# Reshaping a nanobody against a bacterial DUF4145 domain

The only tryptophan in the target, a bacterial DUF4145 domain-containing protein, sat on a loop beside a helical surface of hydrophobic and acidic side chains. This was the site addressed by a 116-residue nanobody. Every structure and binding outcome below was computed, and nothing was tested at the bench.

Target sequence: MQGVMLGQLNTLKHDIENDLIFNLEKQTIGSVVADFLSLAKVSIEEKNKDVAAVLASAAIEDALKRYALLNGLEISEKKMDEVVNAIKSVGLLKGPQASLLSAYVKTRNKAFHAEWDNLETPEVKSLISFTEEFILKNLS

Starting nanobody: QVQLQESGGGLVQPGGSLRLSCAASGDIRNFKLMGWYRQSPGKQRELVATIVLEYFIFHVYSVKGRFTISRENAKNAWYLQMNSLKPEDTGVYYCHAITKDYESSWGQGTQVTVSS

A model of the two together, with the target as the first chain:
């Protein structure tokens, strides 16, 4: 496990402790998010909404954090709610995306708390589509 | 098609530990996603833990701190270490993978029973 021993192992532990922190070694924003969304779509097609929801939630969180960073916001070690609030408070997210974002944070929380009975496939598909639109509008 | 085989299930008392293994016929370095699911009596199969793109590790909250997913490329396998087991952890555990070509494969399942 070259390069993974101390640094990568410690990063993996931090990811577990922080729920959604990506360890993005030398990858672009588009590459990581595209892979997560593609895996989410495959999972939906296989009726596997649980992992689809986790992947879509990780994708939107990564996209939001990158958007905040590109716009000069300090978001190091911040929780998803804090990142969302920072983006909204400076007007970086407007219109329908701003109105829907709170609902998608709730979807993410359902997935991470294993509330699968409260998490329906159309809701997960909506999160995937929202994330794709967000990326195209704000990160391309 | 990649074939997956679970092992390591069994009967254990509450508070005990088990280690599940998933052996793959294909090279797991080519997998984009590896995971563990469980199906408890009377419930649908649900996600327990997953490794995605070698860097993203997720455990559902009900097992976080007690279960650990890991991979071992040299043995072409991944694992679920299950500590502090509770009766509600009882179920059939399945391993799952999605390859670099986005093909999905499932194991046959291994029974875990946590009972006094």
């Amino acid at each position: 496990m070259q390069g993974v021993m101390l640094g990568q192992l410690n990063t993996l532990k931090h990811d577990i402790e922080n729920d959604l922190i990506f360890n993005l070694e030398k990858q672009t924003i588009g590459s990581v998010v595209a892979d997560f969304l593609s895996l989410a779509k495959v999972s939906i097609e296989e009726k596997n909404k649980d992992v689809a929801a986790v992947l879509a939630s990780a994708a939107i969180e990564d996209a939001l954090k990158r958007y905040a960073l590109l716009n000069g916001l300090e978001i190091s070690e911040k929780k998803m709610d804090e990142v969302v609030n920072a983006i909204k408070s400076v007007g970086l997210l407007k219109g329908p995306q701003a109105s829907l974002l709170s609902a998608y944070v709730k979807t993410r929380n359902k997935a991470f708390h294993a509330e699968w009975d409260n998490l329906e496939t159309p809701e997960v598909k909506s999160l995937i589509s929202f994330t794709e639109e967000f990326i195209l509008k704000n990160l391309s | 098609q990649v074939q997956l085989q679970e092992s390591g299930g069994g009967l254990v008392q509450p508070g005990g530990s088990l280690r599940l293994s998933c052996a793959a016929s294909g090279d797991i370095r080519n997998f984009k996603l590896m995971g563990w699911y469980r199906q408890s009596p009377g419930k649908q199969r649900e996600l327990v833990a997953t490794i995605v793109l070698e860097y993203f590790i997720f455990h559902v909250y009900s097992v976080k701190g007690r279960f650990t997913i890991s991979r071992e490329n040299a043995k072409n396998a991944w694992y679920l270490q299950m500590n502090s087991l509770k009766p509600e952890d009882t179920g059939v555990y399945y391993c799952h993978a999605i390859t670099k070509d986005y093909e999905s494969s499932w194991g046959q399942g291994t029974q875990v029973t946590v009972s006094s």

Numbering runs sequentially along each chain rather than by an antibody scheme. In the starting model, the binder's CDR2 covered the target's Phe36, Val54, Leu55, Ala58 and Phe112. CDR1 and CDR3 met the target helix running from Asp35 to Glu46, while the framework reached its Asn48, Asp50 and Trp116. Each variant was made from, and compared with, the best design so far, called the incumbent.

## Phe58Tyr/Ser104Gly

Applied to the starting design, Phe58Tyr/Ser104Gly was predicted to disfavor binding strongly. The binder's Phe58, in CDR2, had rested against the target's Val54 and Phe112, and its Ser104, in CDR3, had hydrogen-bonded to the target's Glu46. The variant could not be placed reliably, and either the added hydroxyl or the lost one might have been responsible.

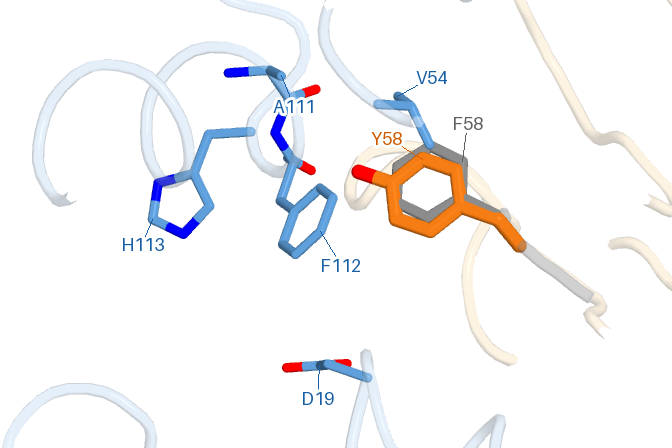
Phe58Tyr laid onto the earlier pose near target Val54 and Phe112, with the old side chain gray, the new one orange and target residues blue. In every panel, a dashed line is a polar contact in that particular model; the discussion ignores those that don't recur across predictions.

## Ile57Tyr

Predicted binding under Ile57Tyr was essentially preserved. This CDR2 isoleucine had no consistent partner, and the tyrosine only grazed the target's Leu9 in a shifted pose. The larger ring apparently found little to grip, and the starting design stayed.

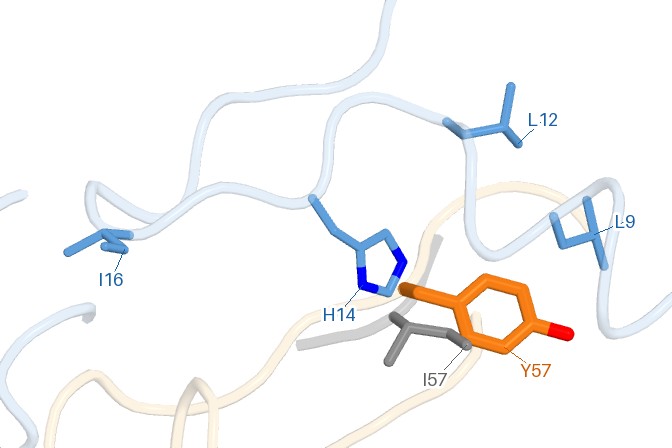
Ile57Tyr with target Leu9, Leu12, His14 and Ile16.

## Thr50Ser/Leu53Arg

Modelling estimated that Thr50Ser/Leu53Arg diminished binding. In CDR2, serine gave up threonine's glancing contact with the target's Val51. Arginine replaced leucine's packing against the target's Asp35 and Phe36 with a salt bridge to Asp35. That exposed ion pair perhaps failed to repay the lost nonpolar contact.

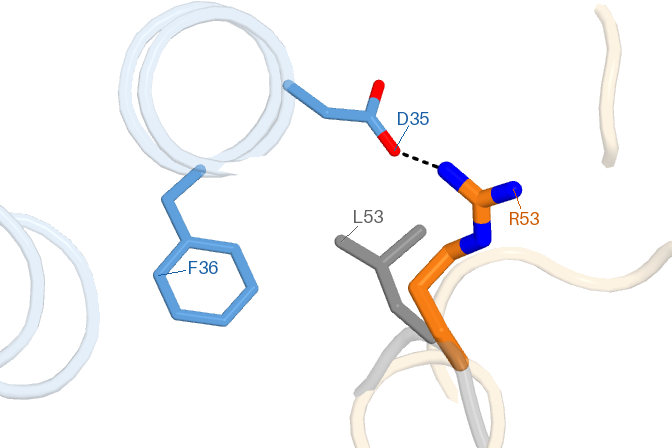
Leu53Arg with target Asp35 and Phe36.

## Phe58Tyr

The expected consequence of Phe58Tyr alone was greatly weakened binding. Again no dependable pose emerged, so this change sufficed without Ser104Gly. The space by the target's Val54 and Phe112 probably fitted phenylalanine closely, leaving a hydroxyl short of room or of a partner.

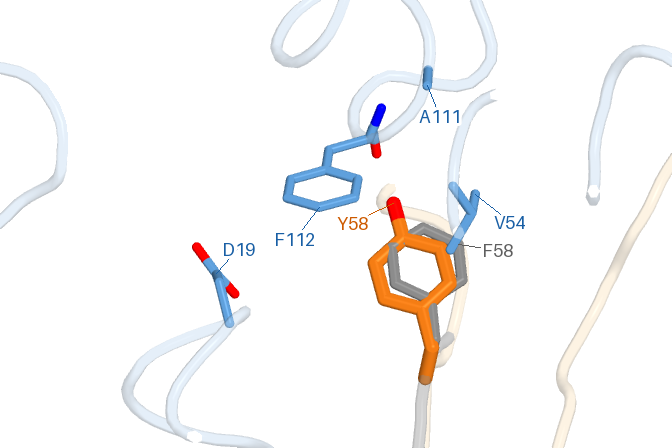
Phe58Tyr laid onto the earlier pose near target Asp19, Val54, Ala111 and Phe112.

## Val52Ile/Leu53Phe

Judged against the incumbent, the Val52Ile/Leu53Phe variant had a far looser predicted hold. The binder's Ile52 kept valine's contact with the target's Leu55 but lost Phe36, while its Phe53 added the target's Leu39 to Asp35 and Phe36. The pose moved, breaking the salt bridge from binder Lys32 to target Asp35 and the hydrogen bond from binder Ser104 to target Glu46. Extra CDR2 bulk may have levered the nanobody out of position.

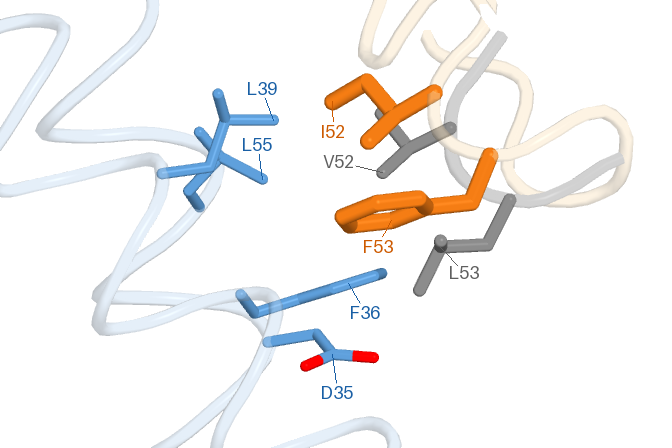
Leu53Phe and Val52Ile with target Asp35, Phe36, Leu39 and Leu55.

## Glu103Arg

Applied to the incumbent, Glu103Arg favored binding in the prediction. Neither side chain at this CDR3 position touched the target consistently, and the only gain was between binder Leu53 and target Val32, so contacts explained little. Reversing the charge plausibly suited a surface carrying Asp35, Glu46 and Asp50. This variant became the incumbent.

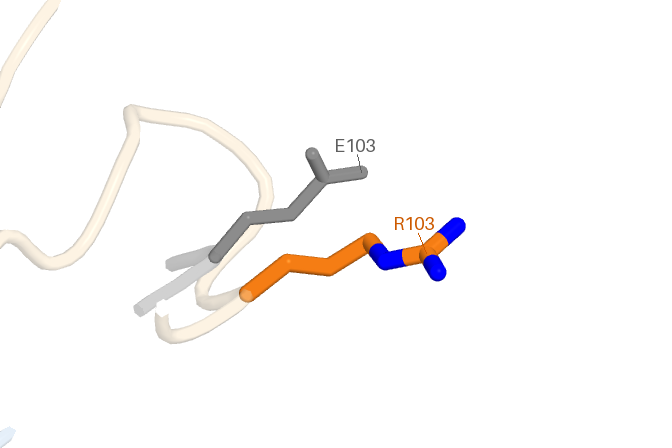
Glu103Arg, with no target residue near enough to be drawn.

## Phe56Ile/Tyr102Leu

Modelled binding under Phe56Ile/Tyr102Leu was severely impaired. The binder's Phe56 had spanned the target's Phe36, Val54 and Ala58, whereas isoleucine met Phe36 and Ile21. In CDR3, Tyr102 had hydrogen-bonded to the target's Asp35 and lain along Ser38, Leu39 and Val42, of which leucine kept only Val42. Both aliphatic replacements covered less than the rings had, and their effects could not be separated.

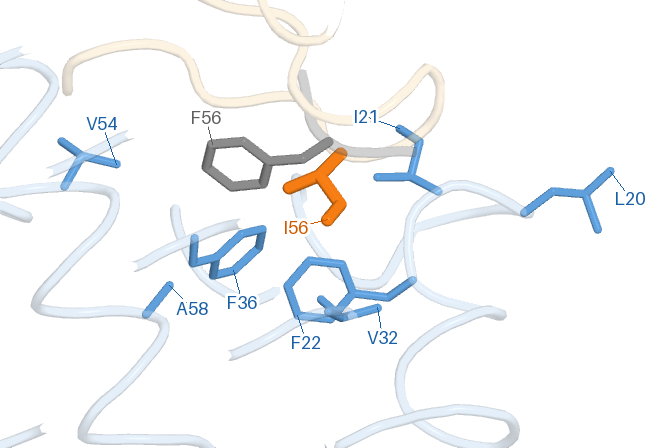
Phe56Ile with target Ile21, Phe36, Val54 and Ala58.

## Leu53Gly/Thr99Ser

The calculation estimated that Leu53Gly/Thr99Ser boosted binding. Glycine surrendered leucine's contacts with the target's Val32, Asp35 and Phe36, and CDR3 position 99 had no regular partner before or after. The binder's Phe56 took over the target's Leu55 from Val52, and its Tyr102 lost the bond to Asp35. These contacts did not account for the gain, although glycine may have let CDR2 settle more comfortably. Both changes were carried forward.

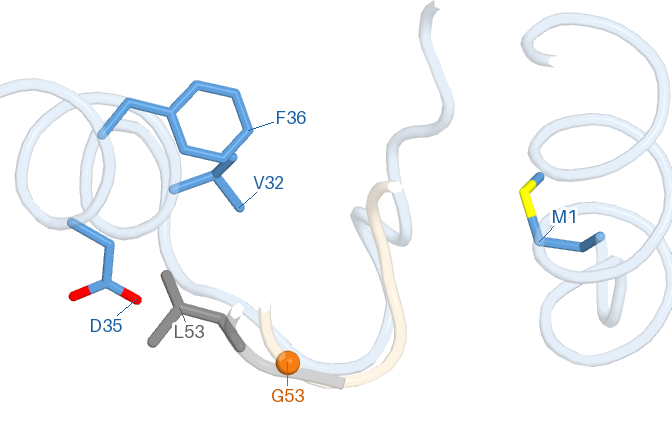
Leu53Gly with target Val32, Asp35 and Phe36.

## Leu33Arg/Ile57Tyr

The predicted consequence of Leu33Arg/Ile57Tyr was sharply weakened binding. The binder's Leu33, in CDR1, had touched the target's Leu39, and its Ile57 had by now reached Ile21. No credible pose remained. Since Ile57Tyr had been tolerated in the starting design, suspicion fell on the arginine, a long charged side chain facing a hydrophobic patch.

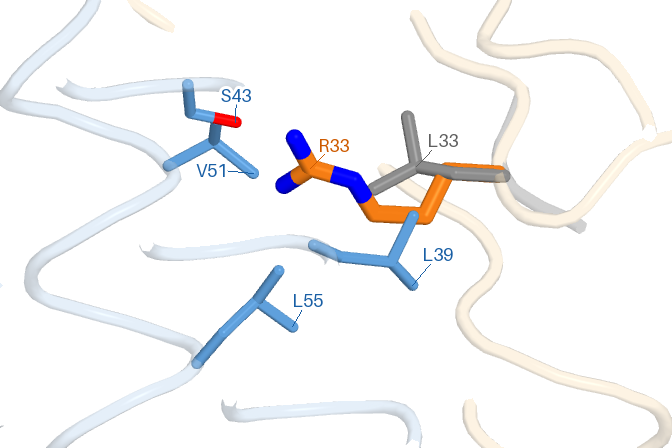
Leu33Arg laid onto the earlier pose near target Leu39, Ser43, Val51 and Leu55.

## Ile98Pro/Ser104Asp

Against the incumbent, the Ile98Pro/Ser104Asp variant's computed hold was much looser. The binder's Ile98 had leaned on the target's Leu39 and its Ser104 had bonded to the target's Glu46, but both replacements merely brushed that glutamate. The backbone hydrogen bond from binder Leu47 to target Asp50 also disappeared. Proline may have distorted CDR3, and aspartate probably repelled serine's former partner.

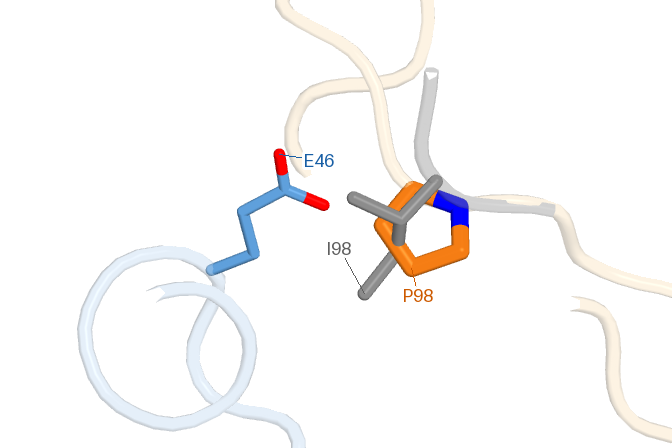
Ile98Pro near target Glu46, with the old binder laid onto the new pose.

## Thr50Tyr/Ile57Leu

Applied to the incumbent, Thr50Tyr/Ile57Leu heavily disfavored predicted binding. Where threonine had skimmed the target's Val51, tyrosine pressed on Val51, Val54 and Leu55, while Leu57 let go of the target's Ile21. Framework hydrogen bonds from binder Tyr37 to target Asn48 and from binder Leu47 to target Asp50 were lost. The new ring may have acted as a wedge, gaining local contact at the framework's expense.

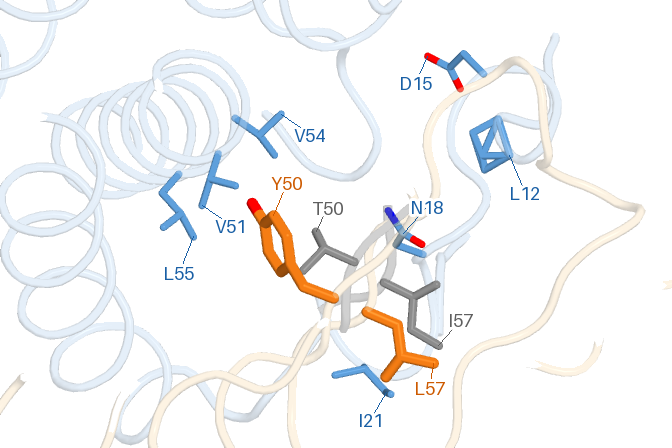
Ile57Leu and Thr50Tyr with target Ile21, Val51, Val54 and Leu55.

## Ile57Pro/Tyr102Arg

Binding under Ile57Pro/Tyr102Arg was predicted to be impaired. Proline lost the target's Ile21. Arginine hydrogen-bonded to the target's Ser38 and kept Val42, but gave up tyrosine's contact with Leu39. In the altered pose, binder Leu47 left target Asp50 and binder Phe56 left target Val54. Either a stiffened CDR2 or the missing ring could have caused the slip.

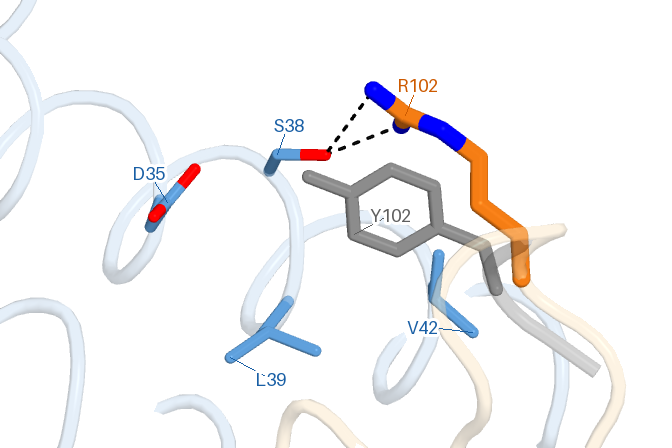
Tyr102Arg with target Asp35, Ser38, Leu39 and Val42.

## Phe56Trp/Ile98Leu

Modelling estimated that Phe56Trp/Ile98Leu boosted binding. Tryptophan retained the target's Phe36, Val54 and Ala58 but not Leu20 or Leu55, and position 98 moved from the target's Leu39 to Val42. The pose shifted, bringing binder Leu33 and Thr50 onto target Val51. It also broke the salt bridge from binder Lys32 and put binder Glu46 near target Asp117, a like charge. Better hydrophobic fit perhaps outweighed these costs, and the pair became the incumbent.

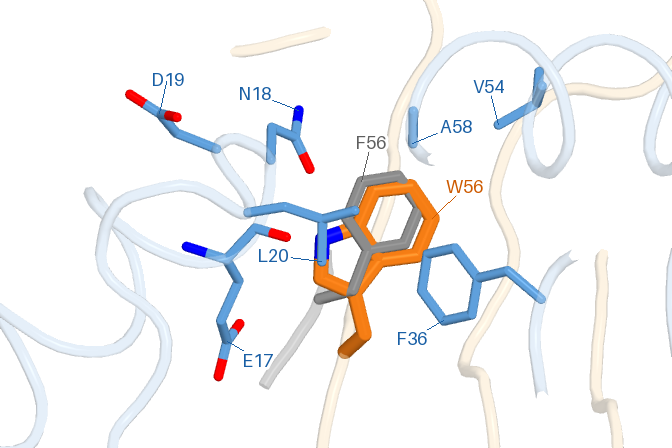
Phe56Trp with target Leu20, Phe36, Val54 and Ala58.

## Val52Ile/Trp56Phe

The computed consequence of Val52Ile/Trp56Phe was greatly weakened binding. Isoleucine added the target's Leu55 to Phe36, but the restored phenylalanine missed Val54. The binder's Thr50 and Tyr55 lost the target's Val51 and Val32, respectively, and its Tyr61 lost a hydrogen bond to the target's Arg108. Val52Ile had now appeared in two poor variants, which suggested crowding, though it was never tried alone.

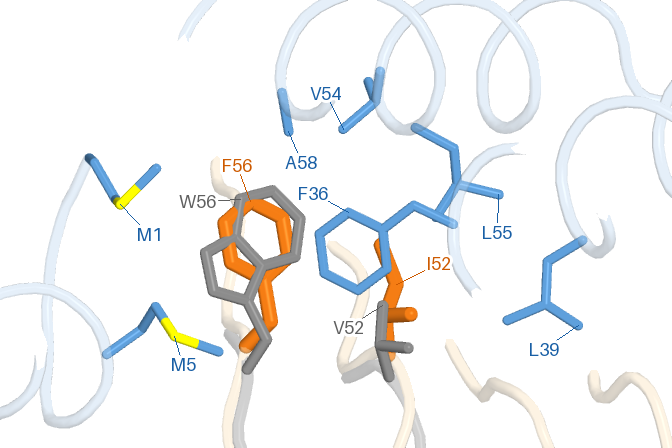
Trp56Phe and Val52Ile with target Phe36, Val54, Leu55 and Ala58.

## Phe58Leu/Arg103Thr

Judged against the incumbent, the Phe58Leu/Arg103Thr variant's predicted hold was far looser, with no trustworthy pose. The changes removed the ring lying against the target's Val54 and Phe112 and an arginine that just reached the target's Glu46. Leucine may have underfilled the space that tyrosine also failed to suit, but the lost charge could have contributed.

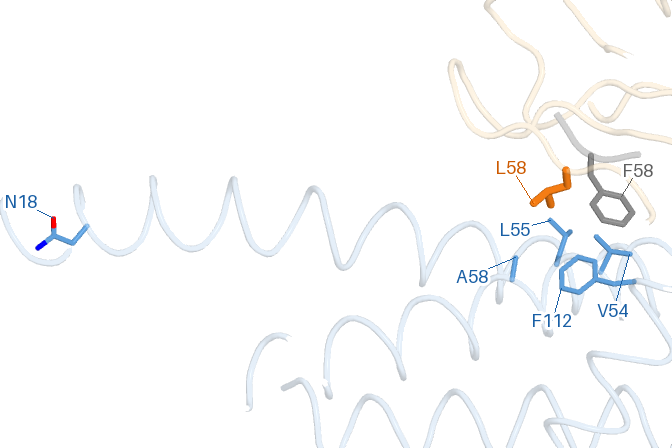
Phe58Leu with target Val54, Leu55, Ala58 and Phe112.

## Leu33Phe

Applied to the incumbent, Leu33Phe was predicted to disfavor binding strongly. The leucine had sat against the target's Val51, and with phenylalanine the complex could not be modelled convincingly. Hydrophobicity alone was not enough, probably because the ring was too broad.

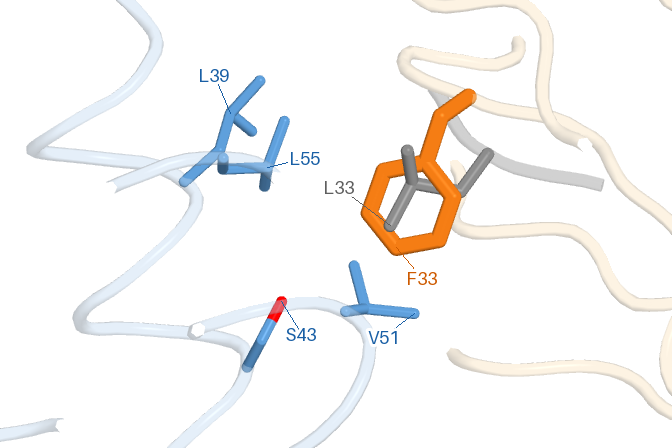
Leu33Phe with target Leu39, Ser43, Val51 and Leu55.

## Leu33Glu

Expected binding under Leu33Glu was badly impaired, and again the pose was uncertain. Glutamate is near leucine in size, but would have placed a carboxylate against the target's Val51, where shedding its water was likely costly.

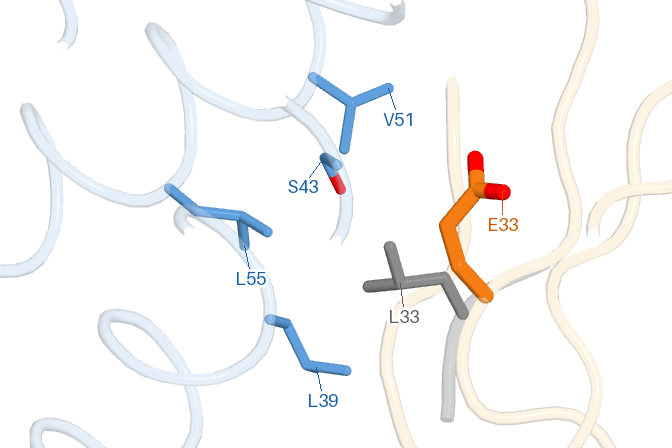
Leu33Glu with target Leu39, Ser43, Val51 and Leu55.

## Leu33Gln/Tyr55Asn

The model estimated that Leu33Gln/Tyr55Asn greatly diminished binding. Glutamine still touched the target's Val51, but asparagine in CDR2 abandoned tyrosine's contacts with the target's Val32 and Phe36. The pose drifted, costing binder Tyr61 its bond to target Arg108 and binder Ser104 its backbone bond to target Glu46. Both changes put amides against hydrophobic surface, so either may have been at fault.

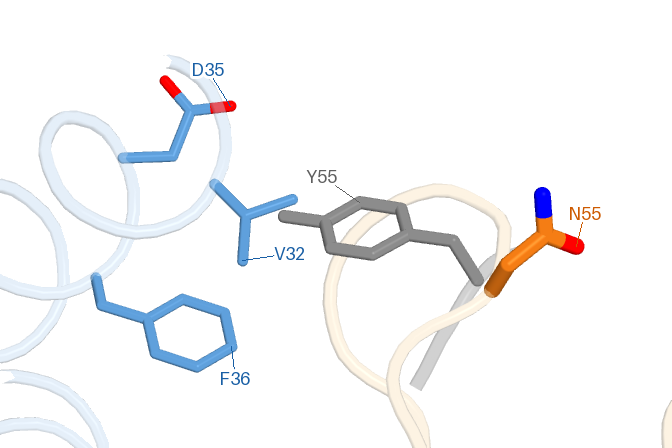
Tyr55Asn with target Val32, Asp35 and Phe36.

## What the target wants from a binder

The best design carried Leu53Gly/Phe56Trp/Ile98Leu/Thr99Ser/Glu103Arg. It was predicted to bind far better than the start, with a confidently modelled interface.

Final nanobody: QVQLQESGGGLVQPGGSLRLSCAASGDIRNFKLMGWYRQSPGKQRELVATIVGEYWIFHVYSVKGRFTISRENAKNAWYLQMNSLKPEDTGVYYCHALSKDYRSSWGQGTQVTVSS

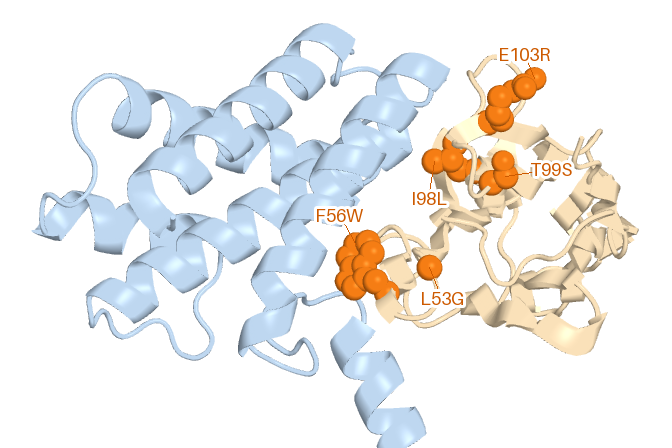
The final complex, with the target pale blue, the binder pale orange and the side chains that differ from the start as orange spheres.

The predictions favored an aromatic CDR2, with Tyr55 on the target's Val32 and Phe36, Trp56 across Phe36, Val54 and Ala58, and Phe58 against Val54 and Phe112. They favored leucine at binder position 33, facing the target's Val51, and small residues at 50, 52 and 53. In CDR3, they favored Leu98 and Tyr102 on the target's Val42, Ser104 bonded to its Glu46, and arginine over glutamate at 103. The binder's Tyr37, Leu47 and Tyr61 supplied framework hydrogen bonds to the target's Asn48, Asp50, and Arg108 and Phe112, respectively.

The clearest things to avoid, each tested alone, were tyrosine at binder position 58 and phenylalanine or glutamate at 33. Paired changes also argued, less firmly, against extra bulk at 50, 52 and 53, proline in the loops and an acid at 104. Throughout, the predictions favored a close hydrophobic fit over new contacts that came at the cost of the framework's hydrogen bonds.